Substitutions in a minibinder against a DUF4157 domain-containing protein

Target, from Candidatus Woesebacteria: MSNYIKESKYEIKKSVFPLSKIFKGFVFANKIYLRPDIYNDLYKDKPKPESVGVLIHERTHLEQISSGNWLIQGLRYWIFPKVRLESELLANREQFKYLKRNKEIFDFEKRAKHLSSFPYLFCSSYQSALKELRKIWRNV

Starting binder, 70 residues: MTKEEEFKKYLKEALKELKELLDDLIEQVKKQIKKNGKLSPLEIAGAIVGAAPTTAQSAYIVLNPDEYDN

Predicted complex (target, then binder):
Amino acid sequence: MSNYIKESKYEIKKSVFPLSKIFKGFVFANKIYLRPDIYNDLYKDKPKPESVGVLIHERTHLEQISSGNWLIQGLRYWIFPKVRLESELLANREQFKYLKRNKEIFDFEKRAKHLSSFPYLFCSSYQSALKELRKIWRNV
Amino acid sequence: MTKEEEFKKYLKEALKELKELLDDLIEQVKKQIKKNGKLSPLEIAGAIVGAAPTTAQSAYIVLNPDEYDN
């Protein structure tokens, strides 16, 4: 039986505490980690658009690697705040295309708070991130 | 549960998570060595940097478990 998990080009794993408390999904070592509730939802025949949106977000990170070299991508991502912010906004753009097509909403304030906080090593100010996220949402 | 017992529980869980992530990182390192014969200096830096921020994020949550909800 096909589903988003079984048909994925990339390996998908369930995340665990502590990182599952911060992130709905993340990429590590060329693999996608999803919070268990999102993982389990994507294993179903008709997952919620929110869960698919999270998968699209994480998948976009892996598709941004031109060489397929996760070690180099990880280095650039964590060293340079500008790369980190740009990467996250590009992934949000693909996620937003899907959410908007499915008439879903998105919590821009919560996302902007995360991008301007410790988990993303303060890669943007709150107001700047909020402005960019809302602009992306309007334009998708 | 005391504050110390709670901390030990969360720390054990974080170390278990870290082991899983490091196993996956080692697998990627082995794949890269198999592909190219060795790791470049940037790839070595990437392996080190890949683990450090993730560990810091997990440590922060262990010390501040009520501060973040995803």

The binder's first helix lay along target residues Val16 to Leu19 and a sheet bearing Lys13, Phe26, Phe28, Lys31 and Tyr33. Its second helix reached Leu75, Trp78 and Phe118, and its tail lay by Lys21 to Phe23. All structures and binding outcomes here were computed, and none was measured experimentally.

Below, substituted residues belong to the binder and their partners to the target. The parent sequence is the best design up to that point.

Gln28Tyr + Glu43Tyr + Pro65Glu changed residues that touched Ala29 and Asn30, hydrogen-bonded to Asn69, and made a backbone bond to Lys21, respectively. This mutant was predicted to be a much weaker binder. It could not be placed reliably on the target, leaving the cause unclear.

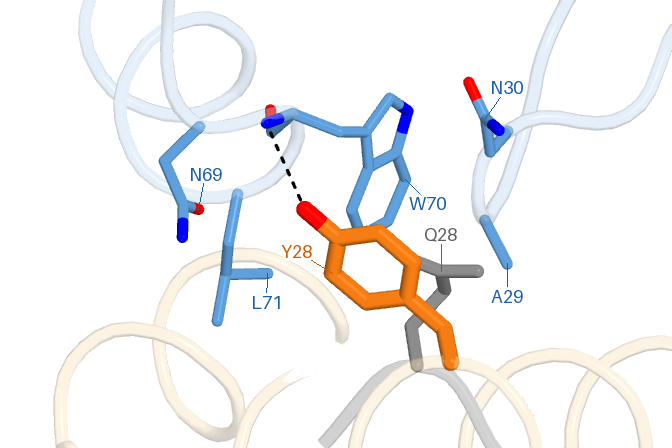
Gln28Tyr near target Ala29, Asn30 and Trp70, with the old side chain gray, the new one orange and target residues blue. Throughout, dashed lines are the polar contacts of just the one model drawn; the text goes by what most predictions agree on, which may be fewer bonds.

Glu17Lys + Glu20Arg reversed two charges. Glu17 had hydrogen-bonded to the Leu19 backbone, and Glu20 had paired with Lys13. The change sharply reduced predicted binding. Both interactions disappeared, probably because positive side chains can neither accept a backbone hydrogen bond nor pair with lysine.

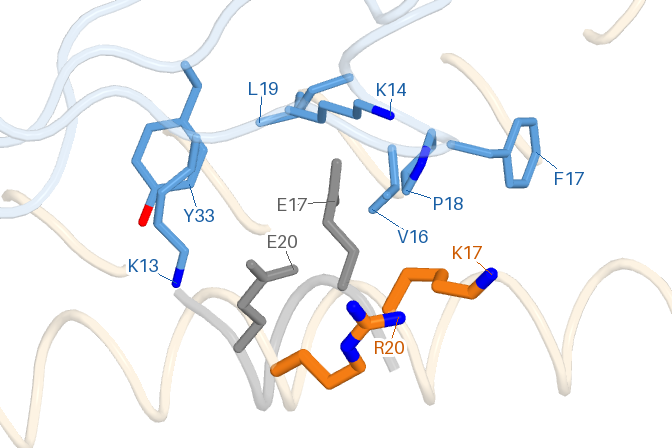
Glu17Lys + Glu20Arg near target Lys13 and Leu19.

Gly50Gln + Ala56Leu enlarged second-helix residues that only grazed Phe28 and Phe118. The pair produced a predicted gain in binding and became the parent sequence. Gln50 reached Trp70 and Gly74, while binder residues Gln28, Val29 and Gln32 also engaged Trp70. Leu56 remained marginal, so better enclosure of the tryptophan seemed the likelier explanation.

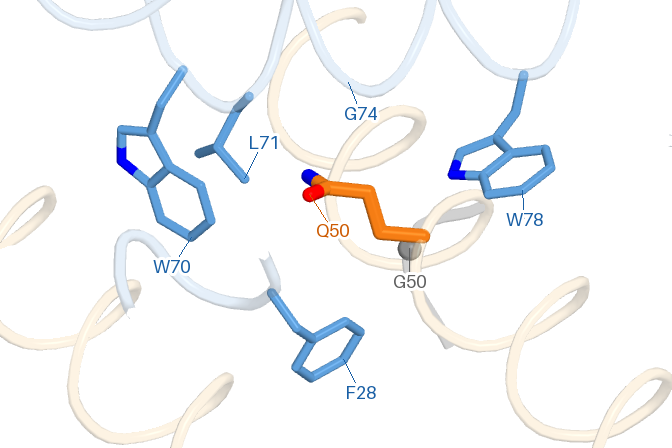
Gly50Gln near target Trp70 and Gly74.

Leu56Ala + Gln57Asn undid that leucine and shortened Gln57, which touched Phe23 and hydrogen-bonded to the Pro119 backbone. Modelled binding was about flat, and the parent stayed. Asn57 traded those contacts for packing against Ile22 and Pro119, suggesting that neither the hydrogen bond nor Leu56 was essential.

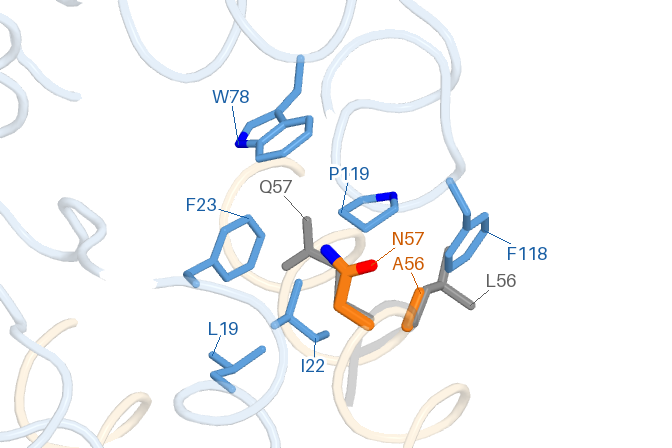
Leu56Ala + Gln57Asn near target Ile22, Phe118 and Pro119.

Glu17Ile + Asp69Gln replaced the glutamate bonded to Leu19 and a tail residue whose backbone bonded to Lys110. The mutant ranked far below the parent for predicted binding. Ile17 touched only Val16, and Gln69 had no stable partner. Losing the Leu19 bond was again a plausible cost.

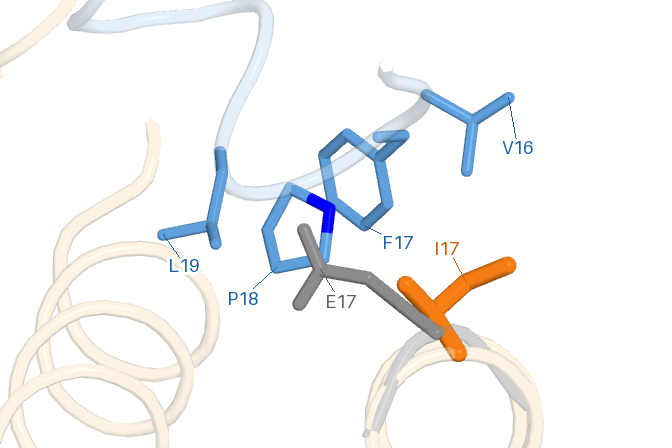
Glu17Ile near target Val16 and Leu19.

Glu13Pro + Asp69Phe changed a first-helix contact with Phe17 and the same Lys110 partner. The models made it the weaker binder. Phe69 found Ile22, His114, Ser117 and Pro119, but binder Pro65 and Tyr68 lost their contacts. Pro13 still touched Phe17, though proline may have strained the helix.

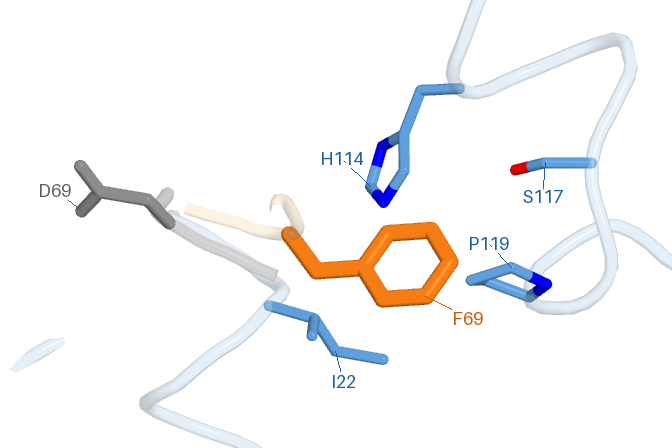
Asp69Phe near target Ile22, His114, Ser117 and Pro119.

Leu21Ser + Gln57Leu + Tyr68Met replaced the leucine nestled against Phe26, Phe28 and Tyr33, plus two partners of Pro119. The mutant was predicted to bind far more weakly, and no dependable complex emerged. A small polar serine would plausibly leave that aromatic patch uncovered.

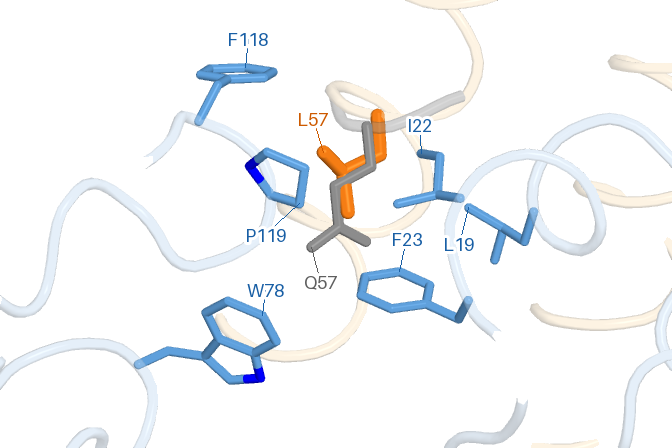
Gln57Leu near target Phe23, Phe118 and Pro119.

Gln57Arg + Tyr60Leu + Asn70His changed contacts with Phe23 and Pro119, with Phe118, and with Lys21 to Phe23 and Arg35, respectively. Together they reduced computed binding. Arg57 gained contacts and Leu60 kept Phe118, but His70 bonded only to Lys110. The loss of the terminal asparagine's hydrogen-bond network was a likely contributor.

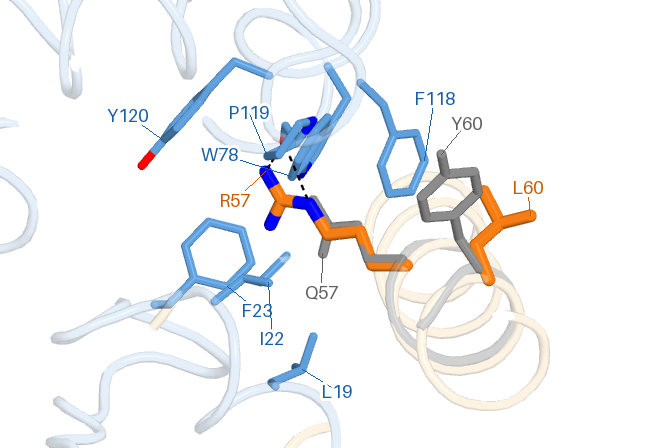
Gln57Arg + Tyr60Leu near target Phe23, Trp78 and Phe118.

Gln28Phe + Ala45Tyr + Ser58Tyr put rings in place of residues touching Ala29, Asn30 and Trp70, then Leu75, then Pro18. This produced a large predicted loss. All three kept their partners, but binder Val29 and Gln32 left Trp70, and Gln50 left Gly74. The added bulk may have disturbed that fit.

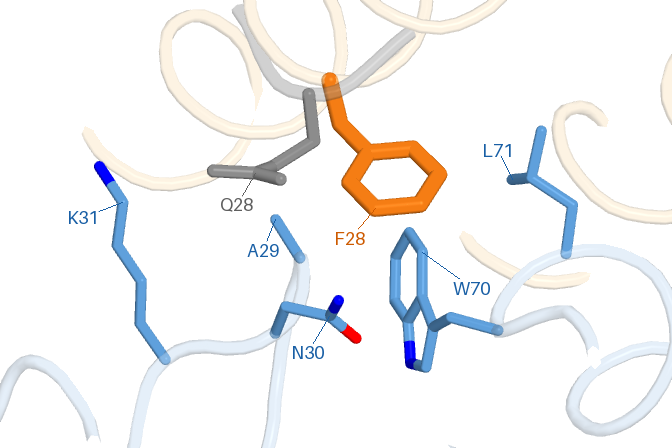
Gln28Phe near target Ala29, Asn30, Trp70 and Leu71.

Leu21Met + Glu43Leu altered the aromatic-patch leucine and a glutamate touching Asn69, Leu71 and Ile72. Predicted binding was far down on the parent. Met21 kept the patch and added Leu19, but Leu43 retained only Leu71. Binder Glu17 lost its Leu19 bond and Glu27 its salt bridge to Lys31, hinting at a shifted first helix.

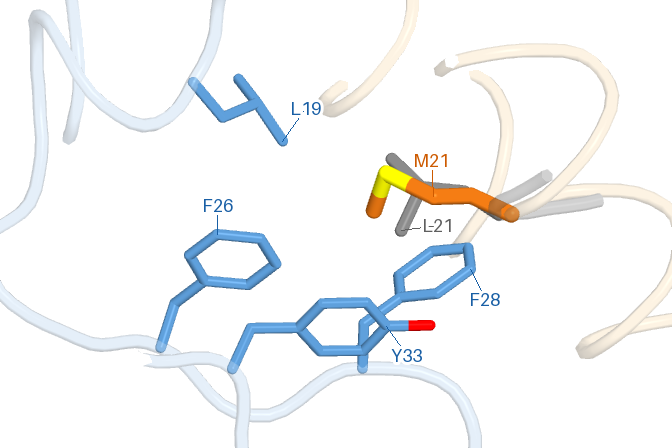
Leu21Met near target Leu19, Phe26, Phe28 and Tyr33.

Leu21Lys + Leu25Ile + Gln57Val changed the same leucine, its neighbour against Phe28 and Trp70, and the glutamine beside Phe23. The mutant ranked much lower in the predictions. Lys21 and Ile25 kept their partners, Val57 hardly reached any, and binder Glu17 again lost Leu19. Placing a charge among aromatic rings was probably costly.

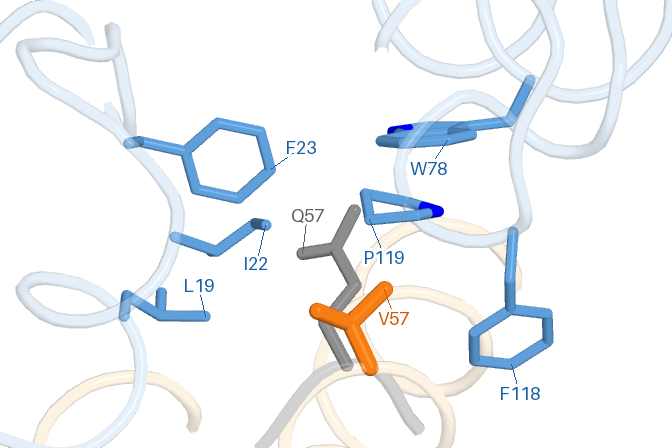
Gln57Val near target Phe23, Phe118 and Pro119.

Ala47Leu + Ile61Ala enlarged a residue at the fringe of Leu71 and trimmed one touching Phe17, Pro18, Lys21 and Ile22. Against the parent, it was the weaker binder in the models. Leu47 stayed peripheral while Ala61 lost Phe17 and Lys21, so the missing hydrophobic bulk probably mattered.

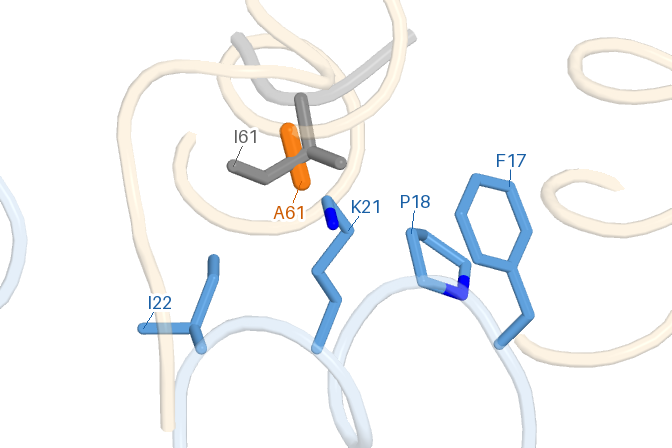
Ile61Ala near target Phe17, Pro18, Lys21 and Ile22.

Val49Ile + Val62Ile + Tyr68Lys changed residues that met Leu75 and Trp78, brushed Pro18, and rested on Pro119, respectively. The mutant was predicted to bind more weakly. Ile49 kept only Leu75, Ile62 had no lasting contact, and Lys68 left Pro119, suggesting a general loss of packing.

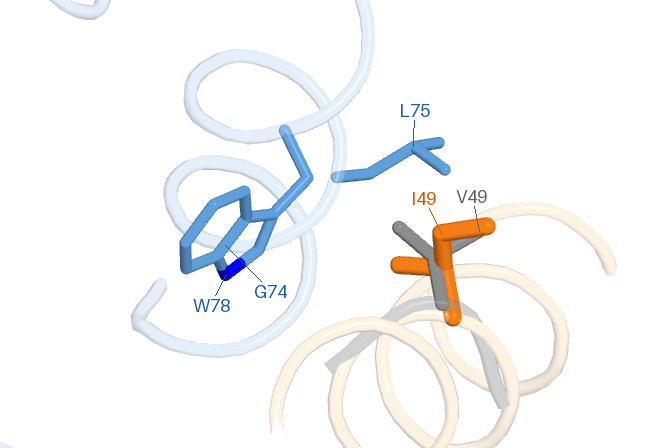
Val49Ile near target Leu75 and Trp78.

Tyr10Arg + Glu13Met + Thr54Met replaced two partners of Phe17 and a threonine just short of Leu19 and Phe28. The set boosted predicted binding and became the parent sequence. Arg10 and Met13 kept Phe17, while Met54 settled against Leu19 and Phe28. Filling that hydrophobic gap was a plausible reason, although no mutant isolated it.

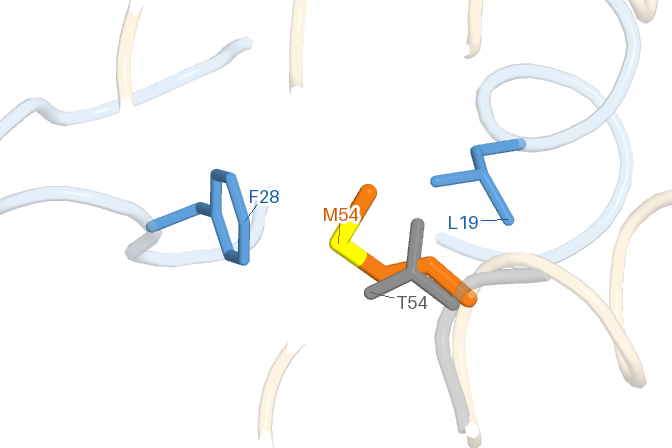
Thr54Met near target Leu19 and Phe28.

Leu21Phe + Ala47Pro changed the aromatic-patch leucine and the alanine near Leu71. They produced a large loss in modelled binding. Phe21 added Leu19 and Pro47 met Leu71, but binder Val29 and Gln32 lost Trp70, and Ala45 lost Leu75. An oversized ring or a proline within the helix could have been responsible.

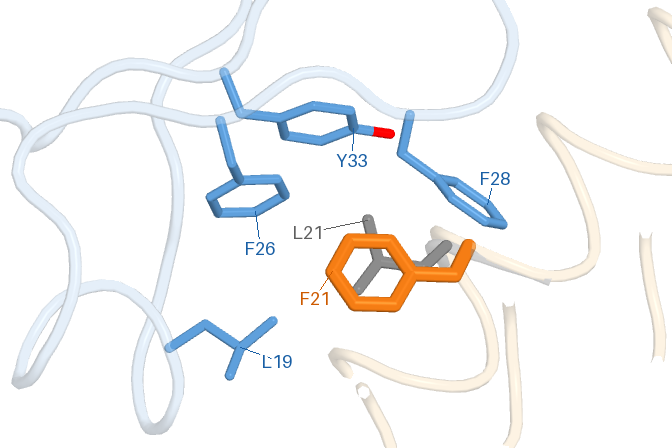
Leu21Phe near target Leu19, Phe26, Phe28 and Tyr33.

Pro53Ile + Gln57Leu replaced a second-helix proline against Trp78 and the glutamine bonded to Pro119. Predicted binding went up, making this the parent sequence. Ile53 kept Trp78, binder Met54 joined it, and Leu57 touched Phe23, Phe118 and Pro119. Better hydrophobic coverage and a more regular helix may both have helped. Gln57Leu alone was therefore unlikely to explain the earlier loss alongside Leu21Ser.

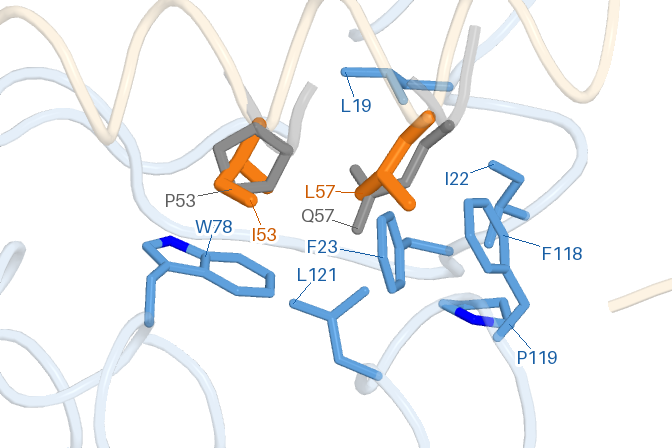
Pro53Ile + Gln57Leu near target Phe23, Trp78, Phe118 and Pro119.

Glu17Leu + Leu25Phe + Asp69Ala changed the Leu19 hydrogen-bond partner, the leucine against Phe28 and Trp70, and a tail residue now only skimming Lys21 and Lys110. The mutant ranked below the parent for computed binding. Phe25 added Ala29 and Leu71, but Leu17 could not make the backbone bond, a loss shared by every substitution there.

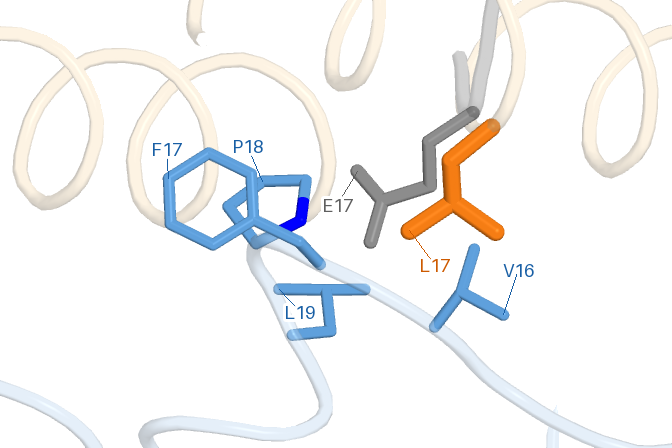
Glu17Leu near target Val16, Pro18 and Leu19.

Asp24Trp + Gly46Met + Ile53Leu replaced an aspartate bonded to Lys13, Lys31 and Tyr33, a glycine close to Leu71 and Leu75, and the isoleucine against Trp78. The models made it a far weaker binder, with no trustworthy placement. Losing two salt bridges or crowding the glycine's space could explain this.

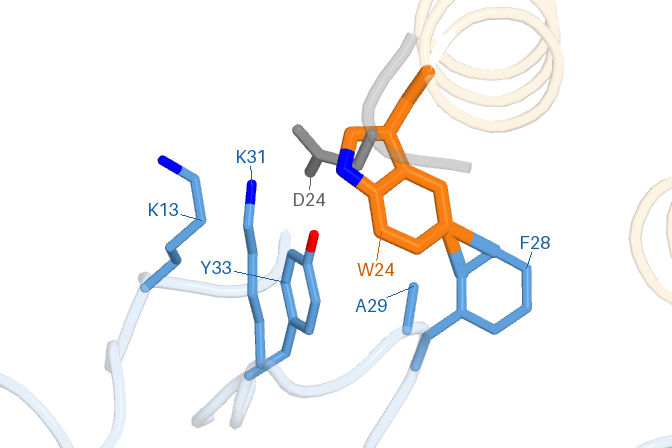
Asp24Trp near target Lys13, Lys31 and Tyr33.

Val29Trp + Leu42Tyr + Ile53Tyr enlarged the partners of Trp70, Ile72 and Trp78. This mutant was predicted to be weaker than the parent. Tyr53 added Leu121 and a bond to the Pro119 backbone, and Tyr42 moved to Leu75. However, Trp29 and binder Gln32 both lost Trp70, which may have outweighed those gains.

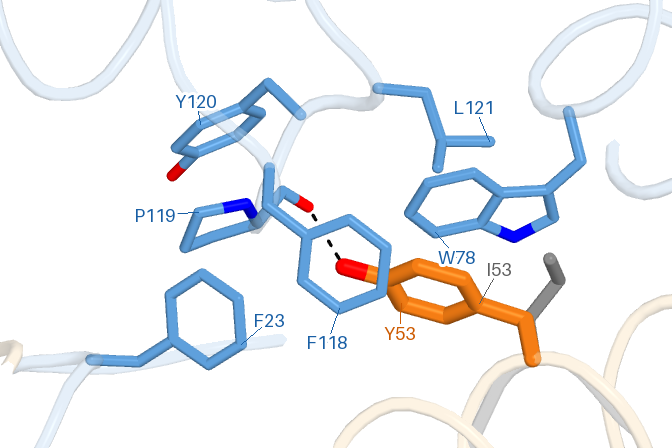
Ile53Tyr near target Trp78, Pro119 and Leu121.

The best design carried Tyr10Arg + Glu13Met + Gly50Gln + Pro53Ile + Thr54Met + Ala56Leu + Gln57Leu. It was predicted to bind far better than the start, with a confidently modelled interface.

Final binder: MTKEEEFKKRLKMALKELKELLDDLIEQVKKQIKKNGKLSPLEIAGAIVQAAIMTLLSAYIVLNPDEYDN

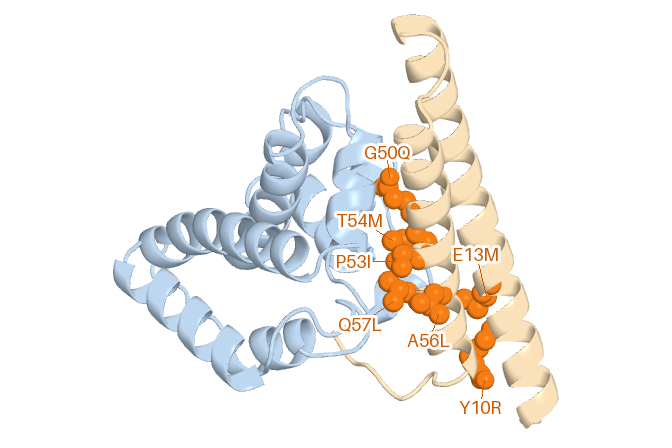
The final complex, with the target pale blue, the binder pale orange and side chains that differ from the start as orange spheres.

Because substitutions came in groups, the preferences at single positions remain inferences. On the first helix, the predictions favored leucine at binder position 21 against the target's Phe26, Phe28 and Tyr33; every mutant replacing it fared far worse. They also favored acidic residues around it, with Glu17 bonded to the Leu19 backbone and Glu20, Asp24 and Glu27 facing Lys13 and Lys31.

On the second helix, the predictions favored medium-sized hydrophobic side chains: Ile53 and Met54 by the target's Trp78, Leu57 by Phe23 and Phe118, and Ile61 by Pro18 and Ile22. They also favored keeping binder Gln28, Val29, Gln32 and Gln50 around target Trp70 and Gly74, and the tail's hydrogen-bonding Asn70. They disfavored charge reversals on the first helix, new prolines within helices, and bulky aromatics at positions already in contact, even when those added contacts.